The target is a DNA-binding transcriptional regulator of the MarR family from Runella, possibly a single domain of the protein.

Target sequence: MEKVLASGRIYSFEKFESMRQRSIGRLLWRLKRHVHLHIAPLLEKRGYTDIKMSSISLLVNIEEEGITSSELAKKLEVTKQAMSKAVKELEETGYVYSCPSEKDARASIIFLDDRGKEFLLDLNEEMQGMQARFEKAVSAKKYNQMVDTMCDLLAVLDAEE

The site spans helical residues, including Arg20, Arg26, Trp29, Arg33, Leu37 and Met53, and loop residues such as Lys52 and Glu77 to Thr79. The binder is a 63-residue minibinder.

Starting design: LYSIEELQEEIMDAYLDASRRPGPGSPEAKRELRREIRRLLREYARETGNHSLAALFAYNVLD

The two are predicted to dock like this:
């Protein structure tokens, strides 16, 4: 049922729900959710039961030469408080370790520990499987065209910042 | 909950937790998940004052 608003504009729930389901924000969220729900059980089967999927973004941002806890917090857009808590939990479970910074004694430099490296290798294997799953579902051509288009959009958007 | 990234991570964790419980598609499980997500959105809006962004997240993440 269409409704004419005081502004003269026309509202239809059915039309706007259909538009919502095709909007880029909705599609990106749904695809991300499907990927996470597929990958998380596979990593748990490999023995990674003491790490949150949300910690993956922390681990993938630890550079070979390390990264300070405050740079990592800034990069991930989380509070220093939340980062400190996450790092402590990951240290206790063997995914990361930290060293004092020579430049600033108040700062810690975070490094991947051996379990963190093994986790990222196993994650990469599972992500390759997920890519193969998508390519089988829609074709390699369509999948790679989607990826290339997303990269093109991001290049334009990142340059505008 | 102070950032967009923290909010996203917490909502994703809520979906993952719900998927691990028995009966993940039941009406009761769906209502509980929606309640938890709305709680996170209200907390974000309260902590940051950004009610418009919380509404945009609801538009994208709620089924």
């Amino acid at each position: 049922m269409e409704k004419v608003l005081a502004s003269g504009r026309i509202y239809s729930f059915e039309k706007f729900e259909s538009m919502r389901q095709r909007s880029i924000g909705r599609l990106l969220w749904r695809l991300k959710r499907h990927v996470h729900l597929h990958i998380a059980p596979l990593l748990e089967k490999r023995g990674y039961t003491d790490i949150k999927m949300s910690s993956i973004s922390l681990l993938v941002n630890i550079e070979e030469e390390g990264i300070t806890s405050s740079e990592l917090a800034k990069k991930l857009e989380v509070t220093k408080q939340a980062m400190s808590k996450a790092v402590k939990e990951l240290e206790e479970t063997g995914y990361v370790y930290s060293c004092p910074s020579e430049k600033d004694a108040r700062a810690s430099i975070i490094f991947l520990d051996d379990r963190g490296k093994e986790f990222l290798l196993d994650l990469n294997e599972e992500m390759q499987g997920m890519q193969a799953r998508f390519e089988k579902a829609v074709s390699a051509k369509k999948y790679n065209q989607m990826v290339d288009t997303m990269c093109d959009l991001l290049a334009v958007l990142d340059a505008e910042e | 909950l102070y950032s967009i990234e923290e909010l996203q991570e917490e909502i994703m964790d809520a979906y993952l937790d719900a998927s691990r419980r028995p009966g993940p598609g039941s009406p009761e499980a769906k209502r509980e998940l929606r309640r938890e997500i709305r709680r996170l959105l209200r907390e974000y809006a309260r902590e940051t004052g950004n009610h418009s962004l919380a509404a945009l997240f609801a538009y994208n993440v709620l089924d």

Every structure and outcome here is predicted, with no binding measurements behind it. Substituted residues always belong to the binder, and the residues they contact belong to the target.

## Round 1

Tyr2 grazes Thr79, binder Arg20 forms a salt bridge with Glu44, and Val61 rests on Trp29. What follows from changing tyrosine 2 to methionine, arginine 20 to asparagine and valine 61 to leucine?

Result: The variant severely underperforms the start in silico and has no reliable placement. Losing the salt bridge may contribute.

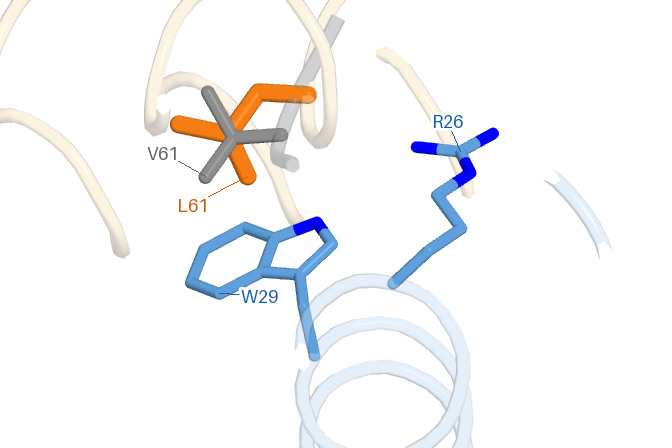
Valine 61 to leucine, overlaid on the earlier pose near target Arg26 and Trp29, with the old side chain gray, the new orange and target residues blue. These views use one predicted model apiece and draw its polar contacts as dashes; some don't hold up in repeat predictions, and the text doesn't count them.

## Round 2

Glu5 lies against Leu76, and Val61 against Trp29. How do glutamate 5 to tryptophan and valine 61 to phenylalanine fare?

Result: The pair is computed to be unfavorable. Trp5 adds Val78 and Phe61 keeps Trp29, but binder Ser3 stops packing on Glu77. The bulky rings may shift the fit.

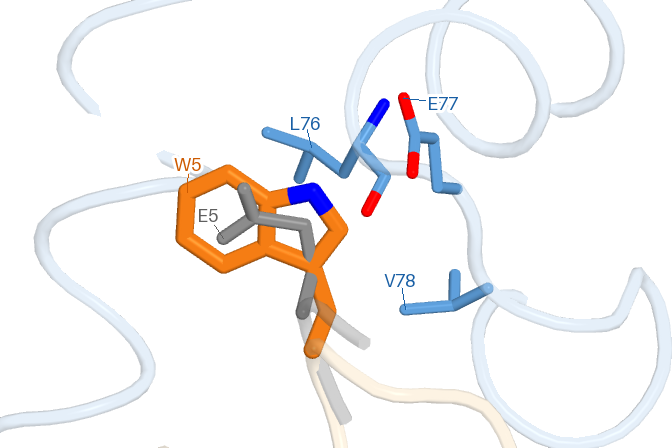
Glutamate 5 to tryptophan beside target Leu76, Glu77 and Val78.

## Round 3

Ile11 touches Trp29, while Asn60 touches Gly25 and hydrogen-bonds with Arg26. What about isoleucine 11 to methionine with asparagine 60 to histidine?

Result: Computed performance is about level, so the start stays. Both replacements preserve the contacts, suggesting they can fill the same roles.

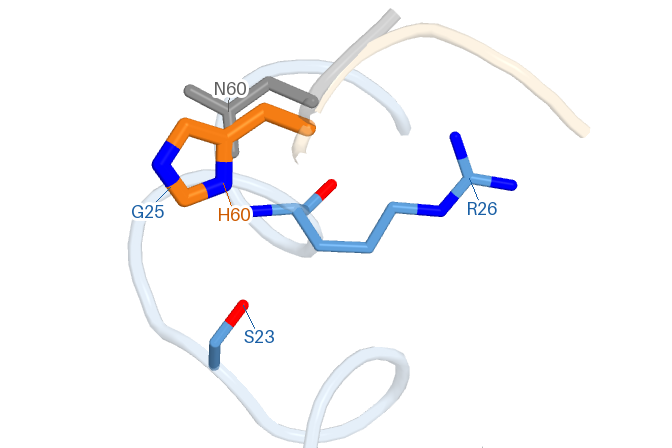
Asparagine 60 to histidine beside target Ser23, Gly25 and Arg26.

## Round 4

Leu16 packs against Leu37 and Met53, and the Leu62 backbone bonds to target Arg20 and Arg26. What happens with leucine 16 to proline and leucine 62 to phenylalanine?

Result: This is computed to be highly unfavorable, leaving the pose uncertain. Proline cannot donate a backbone hydrogen bond and plausibly disrupts the binder's first helix.

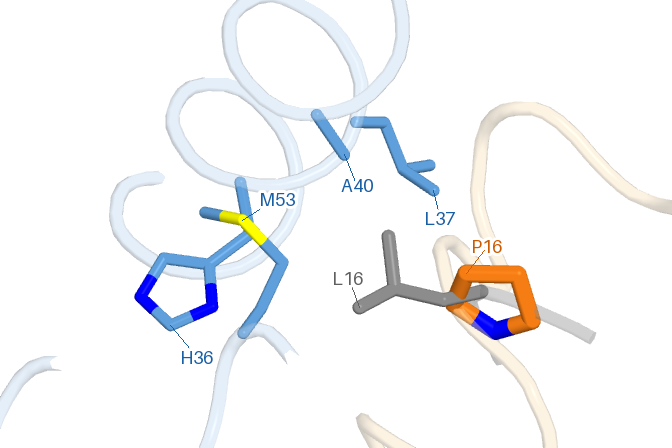
Leucine 16 to proline, overlaid on the earlier pose near target His36, Leu37, Ala40 and Met53.

## Round 5

Asp13 hydrogen-bonds to Ser54, and Tyr59 leans on target Arg20, bonding through its own backbone. How do aspartate 13 to glutamate and tyrosine 59 to glycine compare?

Result: They roughly tie with the start in silico and are not kept. Glu13 meets Lys52 instead, while Gly59 nearly loses contact and neighboring backbone bonds to Arg26 disappear. A gain may be offsetting a loss.

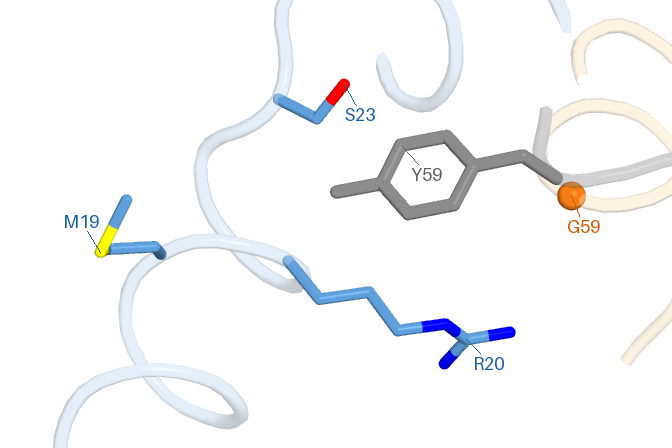
Tyrosine 59 to glycine beside target Met19, Arg20 and Ser23.

## Round 6

Ile11 sits on Trp29, and Asp63 forms salt bridges with Arg26 and Arg33. What do isoleucine 11 to leucine and aspartate 63 to lysine do?

Result: The design underperforms badly in silico, without a dependable pose. Placing a positive charge beside arginines is the likelier cause.

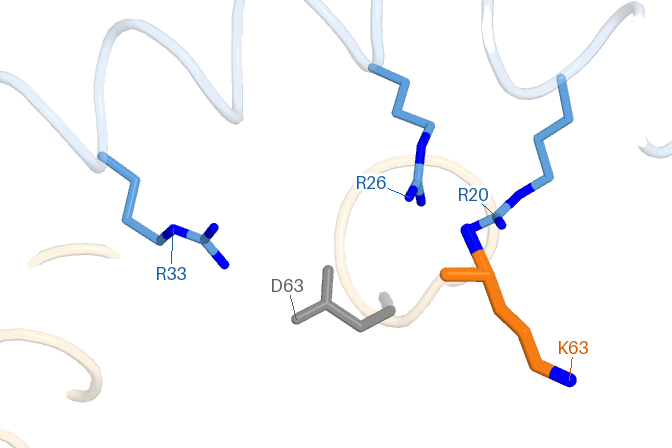
Aspartate 63 to lysine beside target Arg20, Arg26 and Arg33.

## Round 7

Glu9 packs against Ser54, to which Asp13 hydrogen-bonds. What comes of glutamate 9 to asparagine with aspartate 13 to glutamate?

Result: The pair outperforms the start in silico and becomes the best design so far. Asn9 keeps Ser54, while Glu13 touches Lys52 and bonds to the Met53 backbone. Glutamate's extra reach may help, though neither substitution is tested alone.

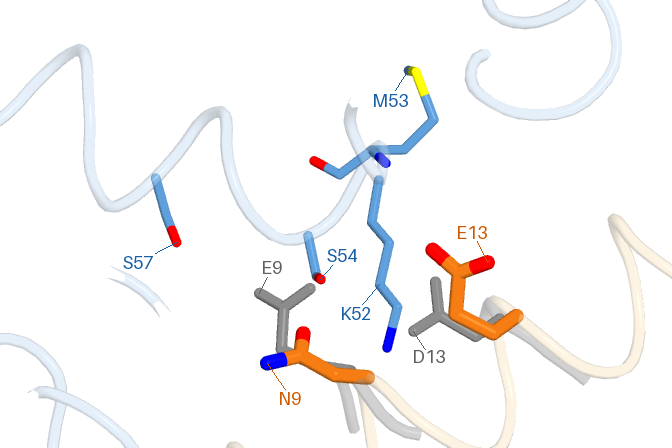
Glutamate 9 to asparagine and aspartate 13 to glutamate beside target Lys52, Met53, Ser54 and Ser57.

## Round 8

Glu13 now engages Lys52 and Met53, and Tyr59 still meets target Arg20. How does glutamate 13 to aspartate fare with tyrosine 59 to histidine?

Result: The combination is computed to be unfavorable. Asp13 only brushes the target, apparently too short to reach the Met53 backbone. His59 bonds to Arg26 through its backbone, while binder Asn60 loses its bonds there.

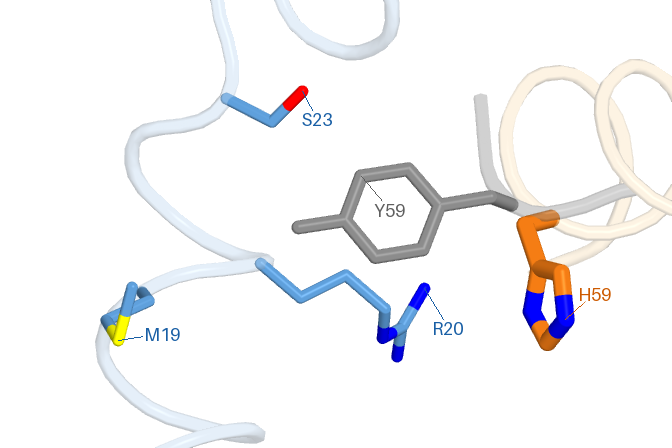
Tyrosine 59 to histidine beside target Met19, Arg20 and Ser23.

## Round 9

Glu6 touches Val78 and bonds to the Thr79 backbone, Ser19 skims Leu37, and Val61 contacts Arg26 and Trp29. What about glutamate 6 to leucine, serine 19 to alanine and valine 61 to alanine?

Result: In silico, these underperform by a wide margin. Ala61 stays on Trp29, but Leu6 and Ala19 make no lasting contact. Leucine's side chain cannot hydrogen-bond, which probably loosens the hold on the target loop.

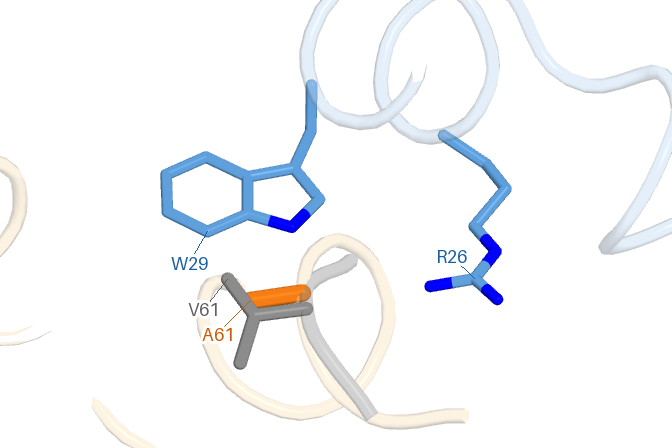
Valine 61 to alanine beside target Arg26 and Trp29.

## Round 10

Met12 nestles among Trp29, Lys32, Arg33 and His36; Tyr15 touches Trp29 and bonds to Arg33; Asn60 meets Gly25 and Arg26. What follows from methionine 12 to tryptophan, tyrosine 15 to methionine and asparagine 60 to tryptophan?

Result: The set is computed to be strongly unfavorable, with no trustworthy placement. Crowding by tryptophan and loss of the tyrosine hydroxyl could both contribute.

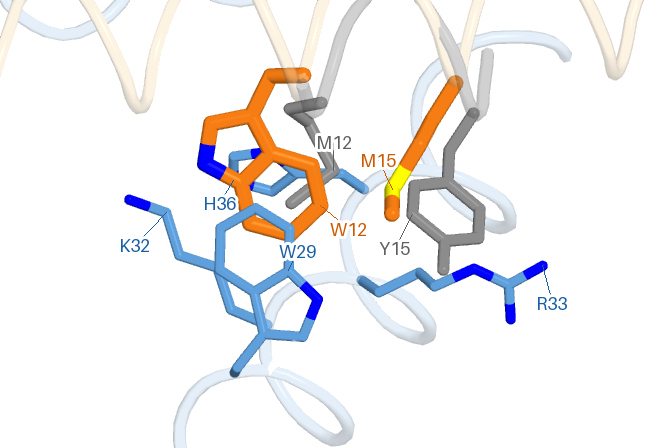
Methionine 12 to tryptophan and tyrosine 15 to methionine beside target Trp29, Lys32, Arg33 and His36.

## Round 11

Tyr15 contacts Trp29 and Arg33, Tyr59 contacts target Arg20, and Leu62 bonds to target Arg20 and Arg26. How do tyrosine 15 to methionine, tyrosine 59 to glutamine and leucine 62 to tyrosine perform?

Result: They greatly underperform in silico, and the pose is unresolved. Met15 is a recurring suspect, but so is an aromatic ring at 62.

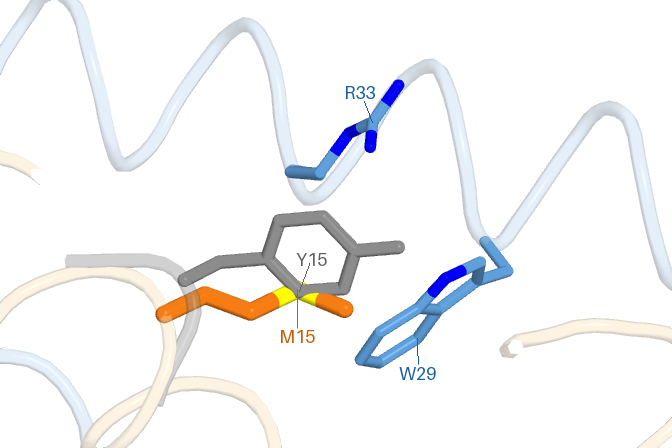
Tyrosine 15 to methionine beside target Trp29 and Arg33.

## Round 12

Ser3 bonds to the backbone of Glu77, and Asn60 to that of Arg26. What happens with serine 3 to glutamine and asparagine 60 to glutamate?

Result: The computed effect is unfavorable. Both bonds vanish, although Glu60's own backbone still bonds to Arg26. Glutamine may be too long, and glutamate lacks the hydrogen-bond donor that asparagine and histidine offer.

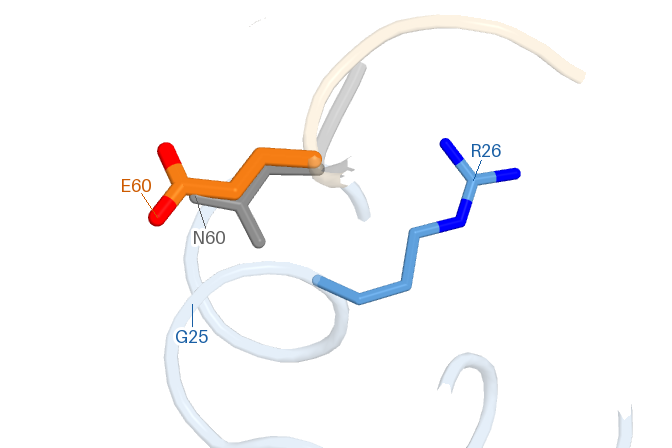
Asparagine 60 to glutamate beside target Gly25 and Arg26.

## Round 13

Glu13 meets Lys52 and Met53, while Leu16 packs against His36, Leu37 and Met53. What do glutamate 13 to asparagine and leucine 16 to valine do?

Result: This variant underperforms heavily in silico and cannot be placed reliably. Both side chains are shorter and may fall short of their partners.

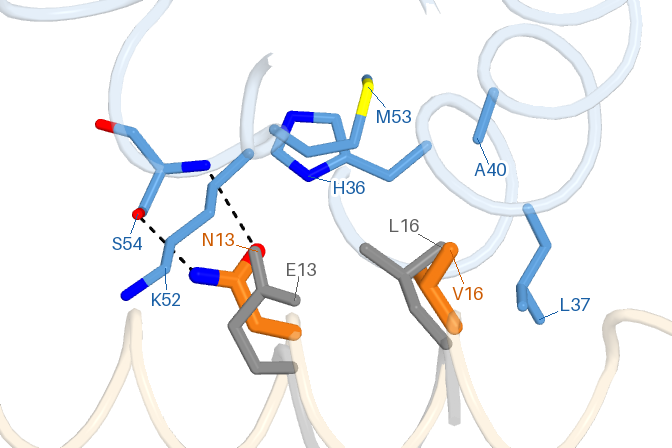
Glutamate 13 to asparagine and leucine 16 to valine beside target His36, Leu37, Ala40 and Lys52 to Ser54.

## Round 14

Ser3 bonds to the backbone of Glu77, whose negative charge lies near Glu5. How do serine 3 to threonine and glutamate 5 to glutamine fare?

Result: Computed to be favorable, both join the best design so far. Thr3 keeps the bond, both new residues pack against Glu77 and Val78, and binder Glu6 reaches Ala82. Reduced repulsion and threonine's extra methyl group plausibly tighten the fit.

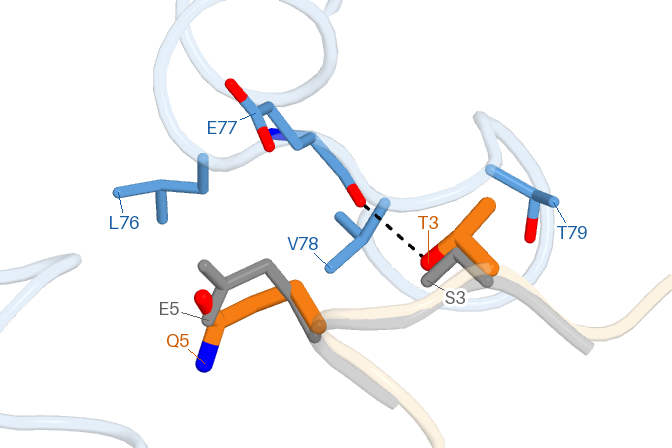
Serine 3 to threonine and glutamate 5 to glutamine beside target Leu76 to Thr79.

## Round 15

Leu16 touches His36, Leu37 and Met53, whereas Leu53 and Phe57 have no lasting target contact. What about leucine 16 to isoleucine, leucine 53 to arginine and phenylalanine 57 to isoleucine?

Result: The trio outperforms the best design so far in silico and is carried forward. Ile16 keeps the same partners, and Arg53 and Ile57 gain none. Binder Glu13 adds a bond to the Ser54 backbone while Val61 loses one to Arg26, so contacts do not clearly explain the gain.

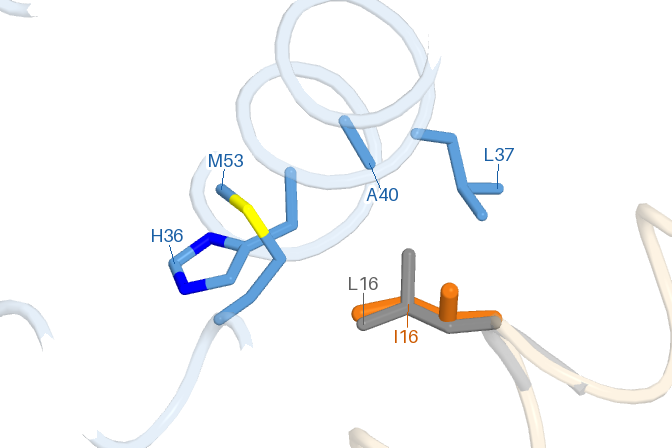
Leucine 16 to isoleucine beside target His36, Leu37, Ala40 and Met53.

## Round 16

Arg34 has no stable target contact, and Tyr59 rests on target Arg20. What comes of arginine 34 to serine with tyrosine 59 to asparagine?

Result: Little changes in silico, and neither is kept. Asn59 adds hydrogen bonds to target Arg20 and Arg26, but binder Asn60 and Asp63 lose bonding to Arg26, perhaps cancelling the benefit.

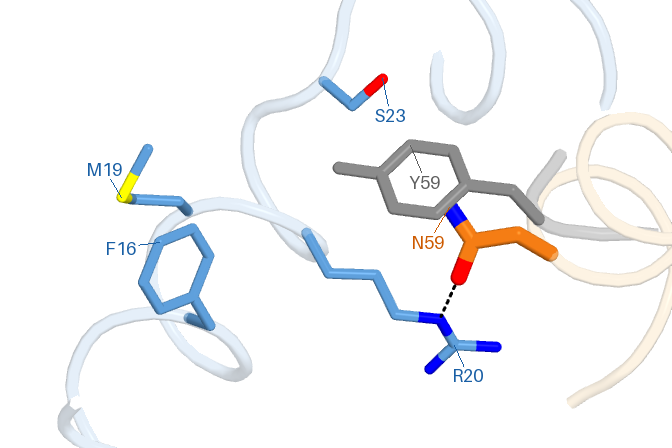
Tyrosine 59 to asparagine beside target Phe16, Met19, Arg20 and Ser23.

## Round 17

Neither binder Gly25 nor Arg34 steadily touches the target. How do glycine 25 to aspartate and arginine 34 to serine compare?

Result: The pair is computed to be about neutral and is left out, probably because both positions remain off the interface.

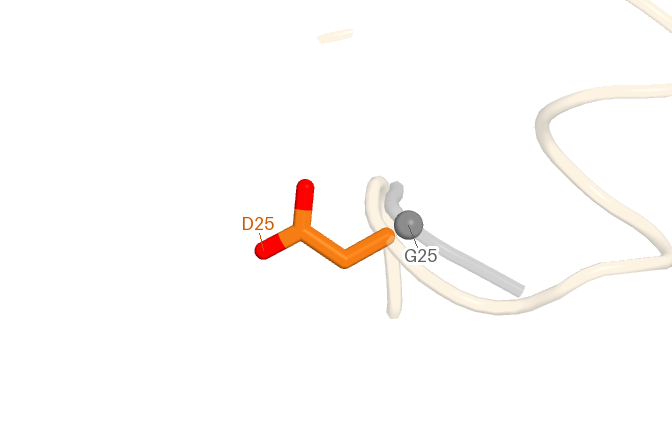
Glycine 25 to aspartate, with no target residue close enough to draw.

## Round 18

Ile11, Met12 and Tyr15 all touch Trp29, and the latter two also contact Arg33. What follows from isoleucine 11 to phenylalanine, methionine 12 to tyrosine and tyrosine 15 to glutamate?

Result: The design underperforms sharply in silico. Phe11 keeps Trp29, but Tyr12 loses Arg33 and Glu15 loses Trp29. Glu15 forms a salt bridge with Arg33 as binder Asp63 loses its own, so the trade probably sacrifices packing for little return.

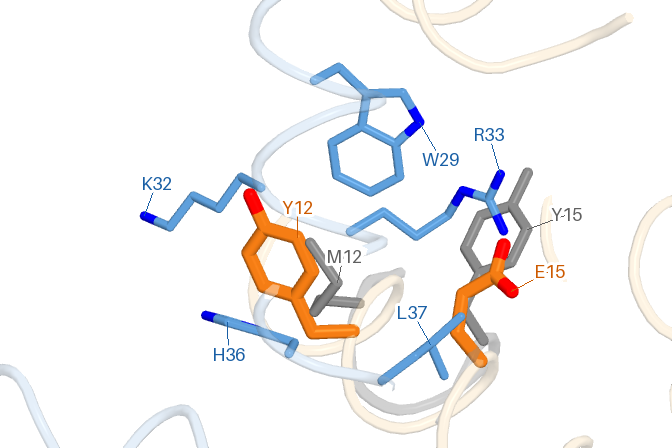
Methionine 12 to tyrosine and tyrosine 15 to glutamate beside target Trp29, Lys32, Arg33, His36 and Leu37.

## What the target wants

The best design overall comes from round 15 and includes the substitutions from rounds 7 and 14. It far outperforms the start in silico, with a confidently predicted interface.

Final design: LYTIQELQNEIMEAYIDASRRPGPGSPEAKRELRREIRRLLREYARETGNHSRAALIAYNVLD

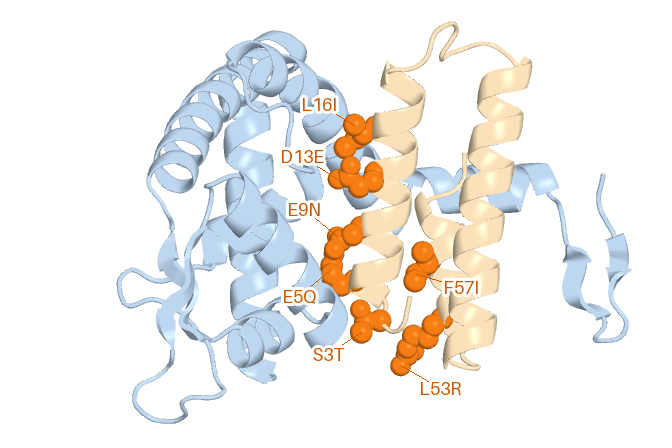
The final complex, with the target pale blue, the binder pale orange and side chains that differ from the start as orange spheres.

Because substitutions come in groups, individual preferences are inferences. The predictions favor binder Ile11, Met12, Tyr15 and Val61 packed around target Trp29, with isoleucine or leucine at 16 against target Leu37 and Met53.

Around this core, they favor polar binder residues: Thr3, neutral Gln5 and Glu6 along the target's Glu77 to Thr79 loop, and Asn9 with the long Glu13 at target Lys52 to Ser54. Binder Arg20 pairs with target Glu44, a donor at binder position 60 serves the Arg26 backbone, and binder Asp63 complements target Arg26 and Arg33.

The predictions argue against proline or valine at binder position 16, shortening Glu13, replacing Tyr15, aromatic rings at 12 or 62, a hydrophobic residue at 6 and a positive charge at 63.